Side-chain swaps in a minibinder against an IS200/IS605 family transposase

The target is an IS200/IS605 family transposase, possibly a single domain of it. The site covers part of a beta sheet, including an exposed strand edge, and the helices alongside. Every structure and binding outcome here comes from computation, with no experimental measurement behind it.

Target sequence: MSFELISASHAVGEANYHMQFTPAYRKSIFGDDCVKTLTRDYLLAAGKRYNISISAISFGPDHCHLFVVNCKNHSPAQVAGLLKGFSSHMMRKHHAKLFCKILAGKKFWTSGYFYRTVGAVNTVTIQHYVEESQSKHWKHAKQAQTKLIEFNSKRSAL

Starting binder, 63 residues: ERLMRVIPIEDIAVGYKILEELKKALESAKPDSSRGGSPEDAESFFKSMRESVERGDFYVILQ

A model of the two together, with the target as the first chain:
């Protein structure tokens, strides 16, 4: 880990991780939209609090995936500890009623985590796709209208 | 200053395009001596992430 990263860091200076966190007992707590949304927001709040940049999050019913970028000041273990610790604390402190029947214990997350170091994430291209997605219904309507106009213009010239 | 935009990716085709960029980043990484071990290989990770895209449970954060 550190020896390989030290060699590469002279060229880049940044570390990027793909992480997976799993609820205690691998319970499907993210089938509940409220639990899922609150957990997402607390993970992001932890990132903001501890200066950990999260670029993407996804949820399955019994796990979540995170892409964490530019981790200058944190090892993978520190990132996982801060994100899981803060989100677990806030969920158990403020929202235990939403999941106490499913997670009868003291834990929100199982112990441990999975991670992989990843190479540079093309954030420019990802942002481009996101921006296209946000305007897509507007764009499709305009494209259909443009094709109709082009079709009519072509017939008129003929 | 720390404004974050949390973007749910509702278009499945766009979600797949974004996942391909993340997959490229994963595949370009050198072997990690401290790899914590995924449940499966990288393909299994991205299979589960594709399922999340299909459910509408994939979010991109812009800062």

The binder's second strand pairs with the target's Ser55 to Phe59 edge. Its first helix lies against target Ile126 and Tyr129, and its second covers target His18, His65 and Phe67. Each mutant is made from and compared with the reference, the best design so far. Swapped residues are always the binder's.

The first mutant has lysine in place of Arg2 and serine in place of Asp11. These loop residues only graze the target, Arg2 at Gly47, Lys48 and Asn51, and Asp11 at Ser133. Predicted affinity is about level with the reference, which stays. Lys2 remains marginal and Ser11 finds no lasting partner, so there is probably little at stake in these swaps.

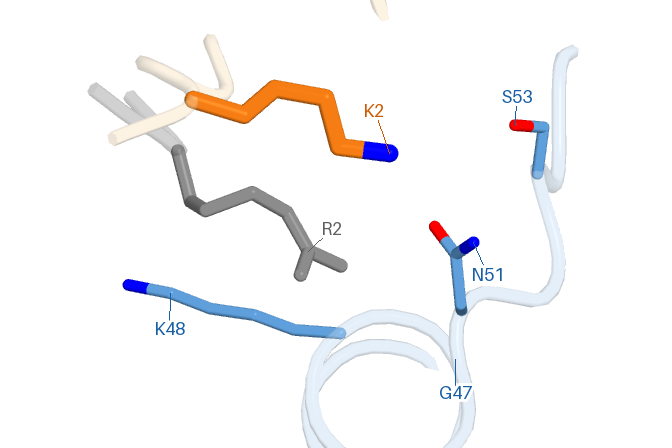
Lysine in place of Arg2 near target Gly47, Lys48, Asn51 and Ser53, with the old side chain gray, the new one orange and target residues blue. Each close-up shows one of several predicted models, with close polar atoms joined by dashes; only those that persist from model to model count as bonds in the text.

Next, phenylalanine goes in place of both Glu40 and Ile61. Glu40 makes a backbone hydrogen bond to target Arg116, while strand residue Ile61 pairs with target Ser55 and nestles against Leu44 and Ile54 to Ile57. With these in place, the target is predicted to be engaged far worse. The model cannot dock this mutant reliably. A rigid ring may overfill the isoleucine's niche, though the Glu40 swap could contribute.

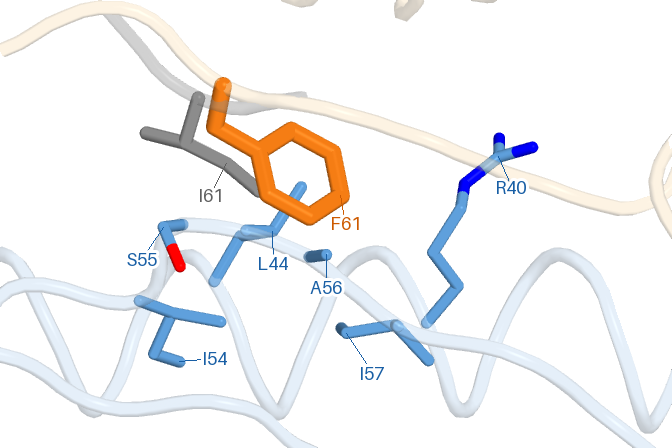
Phenylalanine in place of Ile61, with target Arg40, Leu44 and Ile54 to Ile57.

Another mutant puts serine in place of Ala29, which rests on target Val118, and valine in place of Arg35, which brushes target Tyr115. The binder is expected to become neither tighter nor weaker, and the reference stands. Ser29 keeps the Val118 contact and hydrogen-bonds to the target's Thr117 backbone, while Val35 drifts free. An exposed hydrogen bond may merely replace one to water.

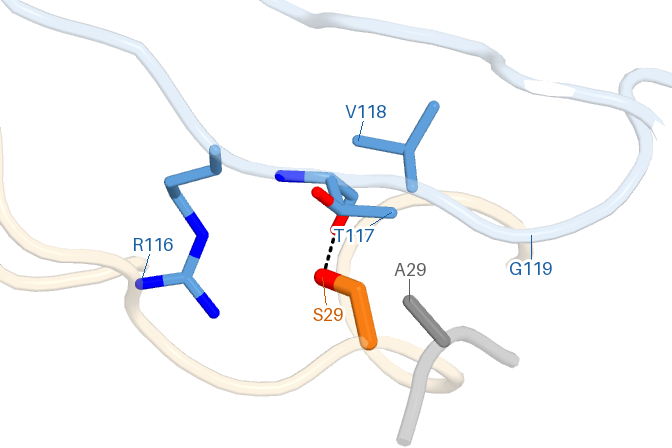
Serine in place of Ala29, with target Arg116 to Gly119.

Valine in place of Met49 comes with serine in place of Ile61. From the second helix, Met49 covers target His65 and Phe67, and Ile61 fills the niche by target Leu44. Computed affinity is far lower than the reference's, and no dependable binding mode emerges. Both swaps remove hydrophobic bulk, so either could leave a gap. The two mutants at position 61 together suggest a need for isoleucine's particular shape, without isolating it.

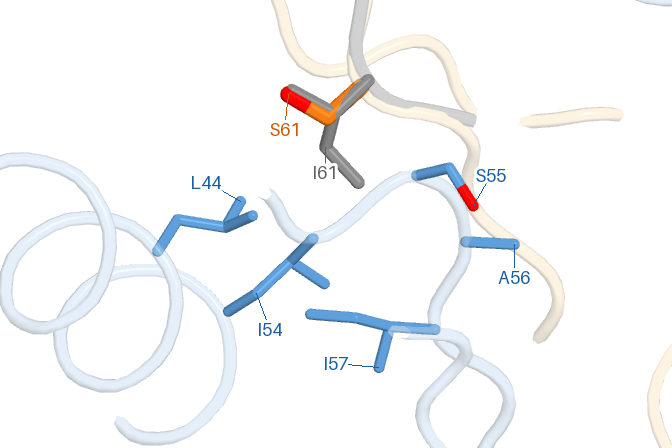
Serine in place of Ile61, with target Leu44 and Ile54 to Ile57.

The next pair is tyrosine in place of Asp11, at the fringe by target Ser133, and leucine in place of Ser52, a helix residue hydrogen-bonded to the target's Phe59 backbone. The swaps greatly destabilize the modelled complex, leaving its arrangement uncertain. Leucine is bulkier and has no hydroxyl to satisfy that backbone, which makes it the likelier cause, although the tyrosine is not cleared.

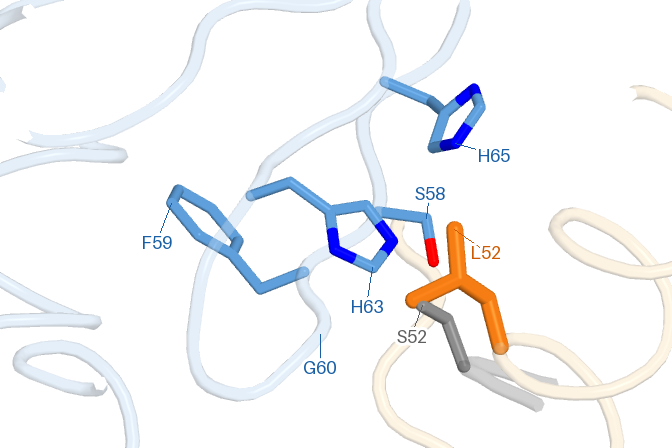
Leucine in place of Ser52, with target Ser58, Phe59, Gly60, His63 and His65.

Tryptophan in place of Ser28 accompanies tyrosine in place of Arg35. Both sit in the loop between the binder's helices, Ser28 skimming target Gly119 and Ala120, and Arg35 skimming target Tyr115. The binder shows a predicted gain in affinity, and this mutant becomes the reference. Trp28 has no persistent partner and Tyr35 only grazes target Phe114 in this model. Binder Phe45 also reaches Phe114, while a few contacts elsewhere lapse. The contacts do not explain the gain.

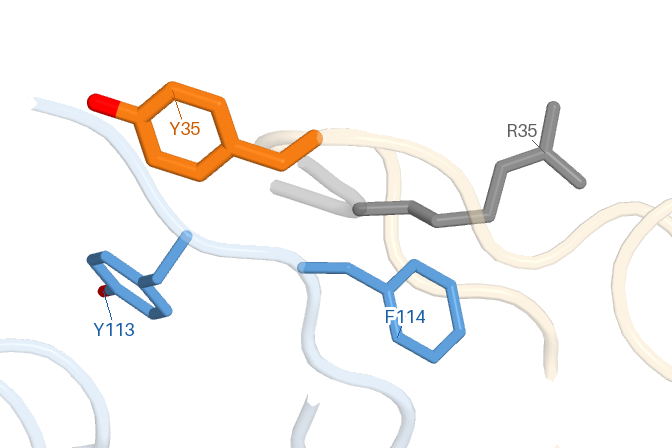
Tyrosine in place of Arg35 near target Tyr113 and Phe114, with the old binder laid onto the new pose.

Now alanine goes in place of Arg5, a strand residue lightly touching target Gln134, and arginine in place of Glu21, which lies against target Thr125 and Ile126. In the model, the target is engaged far worse than by the reference. Ala5 loses touch, Arg21 hardly reaches its neighbours, and binder Ile18 leaves target Tyr129. Despite some new contacts elsewhere, the charge reversal may unseat the first helix; the alanine's share is unknown.

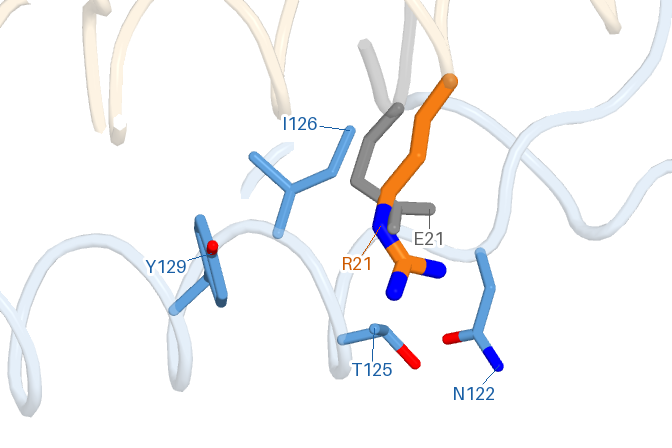
Arginine in place of Glu21, with target Asn122, Thr125, Ile126 and Tyr129.

On the second helix, glutamine goes in place of Phe45 and glutamate in place of Ser48. Phe45 lies over target His18, His65 and Phe114, and Ser48 hydrogen-bonds to target His63. The binder is predicted to become tighter, and both swaps pass into the new reference. Gln45 keeps the ring's neighbours and adds a hydrogen bond to target Gln20. Glu48 leans on His63 and hydrogen-bonds to His65, and binder Glu27 gains target Val118 and Gly119. This histidine-rich patch seems to suit long polar side chains, though neither swap can be credited alone.

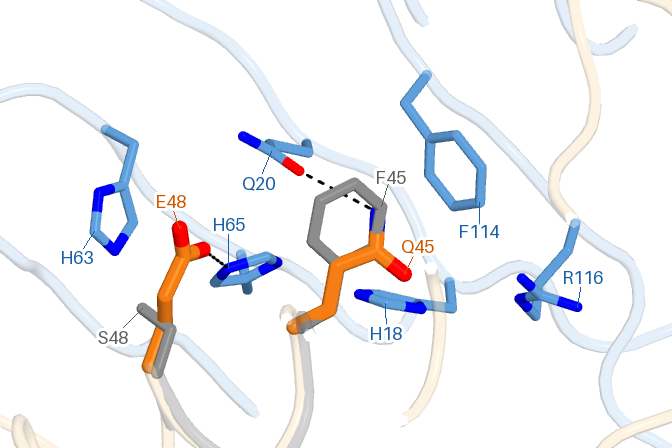
Glutamine in place of Phe45 and glutamate in place of Ser48, with target His18, Gln20, His63, His65, Phe114 and Arg116.

Aspartate in place of Glu20, a helix residue with no regular target partner, is paired with asparagine in place of Gly37, a loop residue just reaching target Phe114 and Arg116. Computed affinity is about the same, so the reference is kept. Asp20 stays out of contact, and Asn37 settles against both target residues, apparently too peripherally to matter.

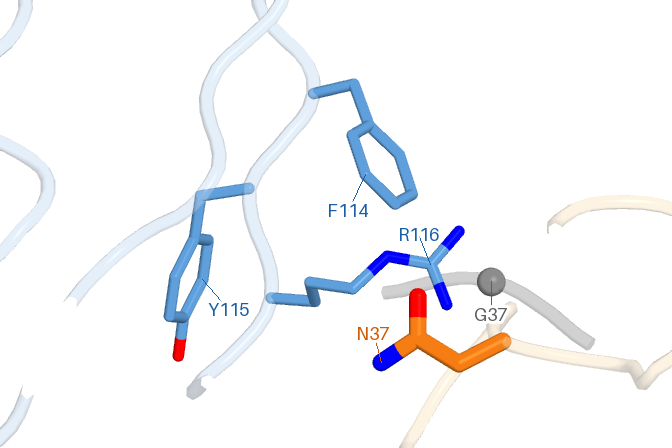
Asparagine in place of Gly37, with target Phe114, Tyr115 and Arg116.

Then come tryptophan in place of Leu3 and methionine in place of Arg5. Leu3 brushes target Met1, while Arg5 rests on it and hydrogen-bonds to target Gln134. The swaps leave the complex's predicted stability essentially unchanged and are not kept. Both new residues touch Met1, with Trp3 reaching target Leu148 and Met5 reaching Gln145. Contacts with chain ends, which are often mobile, may be worth little.

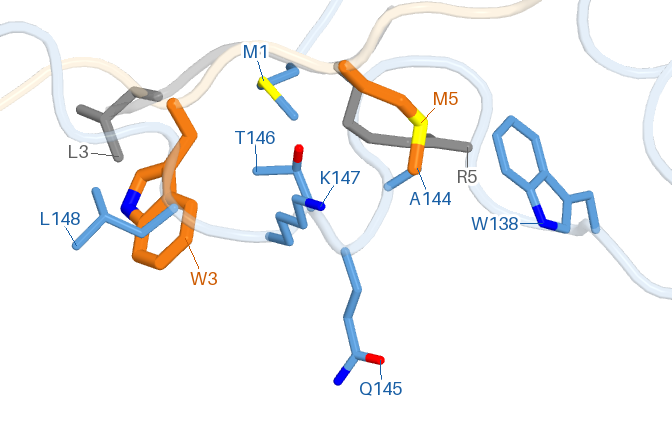
Methionine in place of Arg5 and tryptophan in place of Leu3, with target Met1, Trp138 and Ala144 to Leu148.

Histidine goes in place of Tyr35, which in the current reference lies against target Tyr113 and Tyr115, and glutamine in place of Phe58, a strand residue covering target Ala56 and Ser58. The binder shows a large predicted loss in affinity and no trustworthy placement. Since position 35 has already accepted unlike residues, suspicion falls on Phe58, whose ring may shield the paired strands and support the binder's fold.

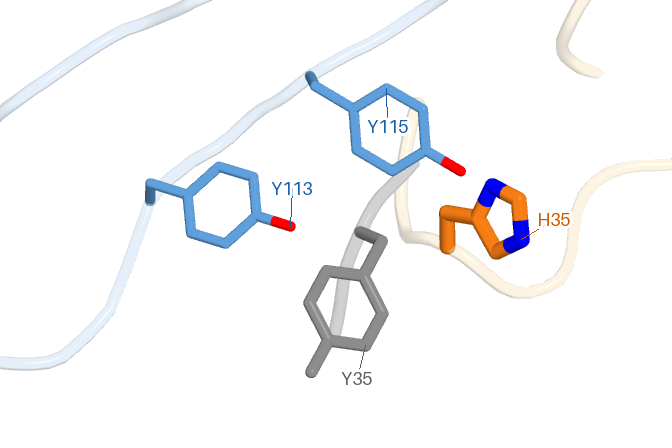
Histidine in place of Tyr35 near target Tyr113 and Tyr115, with the mutant laid onto the earlier design's pose.

Valine in place of Asp57 joins tryptophan in place of Tyr59. Asp57 forms a salt bridge with target Lys36 and pairs with the target's Phe59 backbone; Tyr59 lies against target Arg40 and pairs with Ile57. The target is expected to be engaged far worse, and the model settles on no convincing complex. Valine cannot form the salt bridge and tryptophan may crowd the strand edge, so either could be responsible.

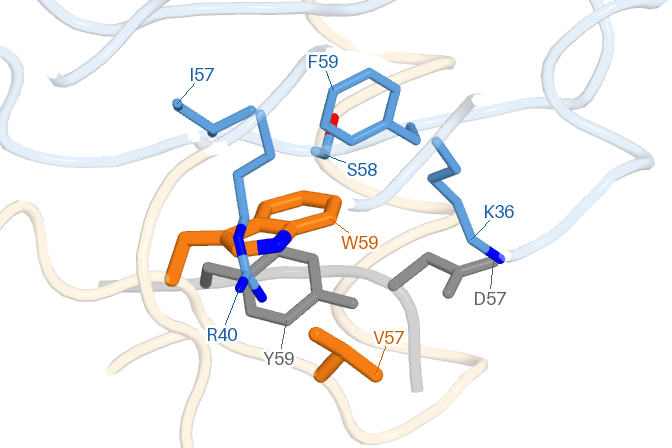
Tryptophan in place of Tyr59 and valine in place of Asp57 near target Lys36, Arg40 and Ile57 to Phe59, with the mutant laid onto the earlier design's pose.

The following mutant has aspartate in place of Gly36, which skims target Phe114 and Tyr115, and phenylalanine in place of Gln45, the partner of target Gln20. The binder becomes weaker in the prediction, so the reference holds. Phe45 retains target His18, His65 and Phe114 but cannot hydrogen-bond to Gln20, and binder Glu27 loses target Thr117 and Gly119. This fits a useful role for the glutamine, although Asp36, still marginal, could also be straining the loop.

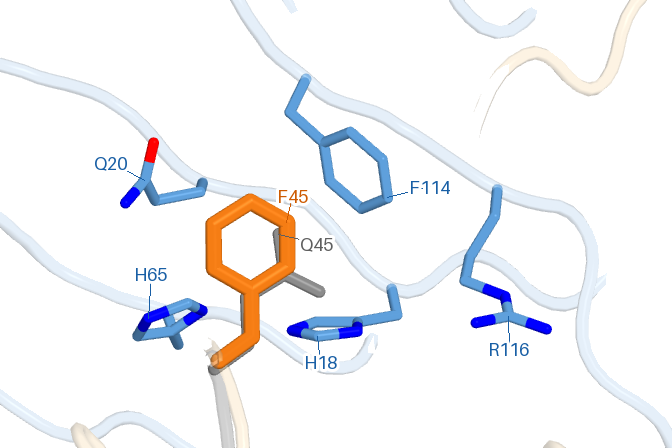
Phenylalanine in place of Gln45, with target His18, Gln20, His65, Phe114 and Arg116.

Glutamine in place of Arg5, which contacts target Met1 and Gln134, comes with phenylalanine in place of Tyr59, beside target Arg40. Modelled affinity is about equal to that of the reference, which remains. Gln5 keeps only Met1, while Phe59 preserves both the Arg40 contact and the strand pairing. The Gln134 hydrogen bond and the tyrosine hydroxyl both appear dispensable.

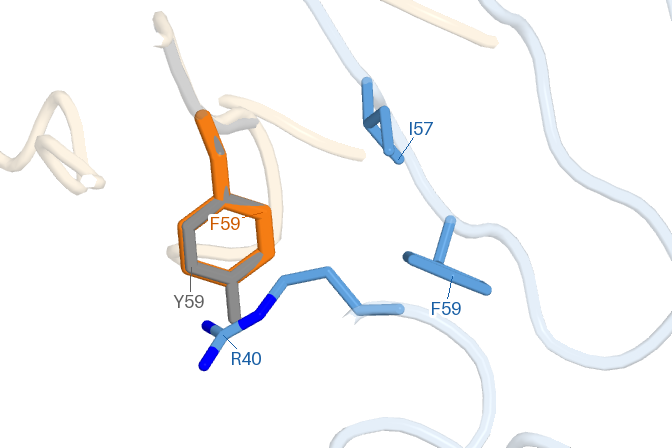
Phenylalanine in place of Tyr59, with target Arg40, Ile57 and Phe59.

Methionine goes in place of Tyr35, beside target Tyr113 and Tyr115, and lysine in place of Arg55, a helix residue hydrogen-bonded to the target's Phe59 backbone. The computed complex is about as stable as before, and neither swap is kept. Met35 holds only Tyr115 and Lys55 disengages, suggesting that neither the ring nor the arginine's hydrogen bond is essential.

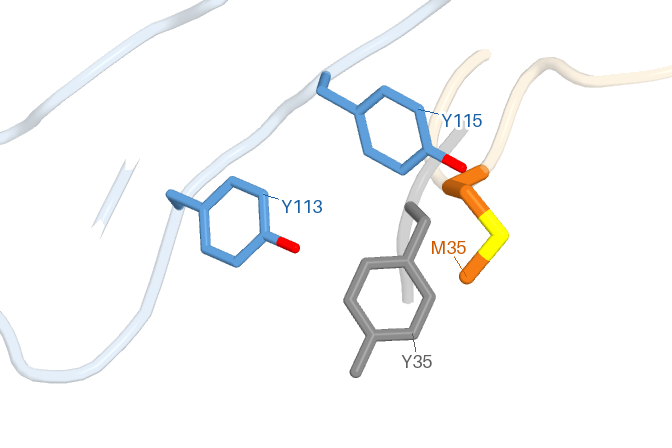
Methionine in place of Tyr35, with target Tyr113 and Tyr115.

Methionine in place of Ala29, now without a stable target contact, is combined with arginine in place of Ser52, which hydrogen-bonds to the target's Phe59 backbone. A large loss in affinity is predicted, with no reliable docked structure. Arginine can donate hydrogen bonds yet fares like leucine, which suggests that position 52 lacks room, though each came with another swap.

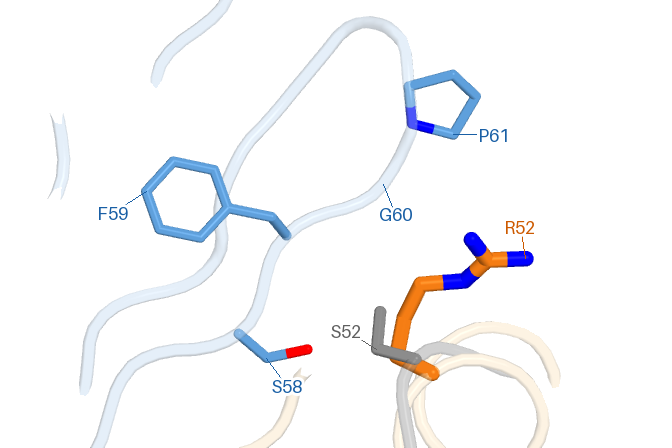
Arginine in place of Ser52, with target Ser58 to Pro61.

The best design overall carries tryptophan in place of Ser28, tyrosine in place of Arg35, glutamine in place of Phe45 and glutamate in place of Ser48. Its interface is modelled with confidence, and it is predicted to bind better than the start.

Final binder: ERLMRVIPIEDIAVGYKILEELKKALEWAKPDSSYGGSPEDAESQFKEMRESVERGDFYVILQ

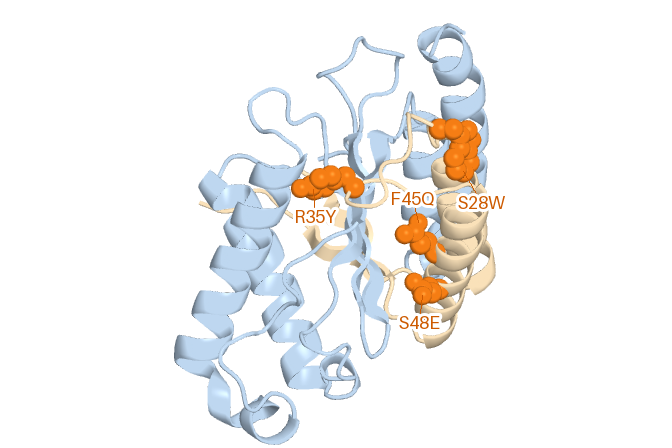
The whole final complex, with the target pale blue, the binder pale orange and side chains that differ from the start as orange spheres.

The predictions favor a binder that pairs with the target's Ser55 to Phe59 edge, using an acid at 57 for target Lys36, an aromatic at 58, tyrosine or phenylalanine at 59 beside target Arg40, and isoleucine at 61 by target Leu44. On the second helix they favor a small hydrogen-bonding residue at 52, a long hydrophobic one at 49 over target Phe67, and glutamine at 45 with glutamate at 48 for target Gln20, His63 and His65. The first helix keeps Ile18, Glu21 and Leu22 against target Ile126.

The binder's amino terminus and long loop look more permissive, though Trp28 and Tyr35 together bring a predicted gain. As all swaps come in pairs, individual preferences remain inferences. The changes to avoid appear to be bulk at 52, a positive charge at 21, a shorter side chain at 49, a much larger or smaller one at 61, and loss of the acid at 57 or the ring at 58.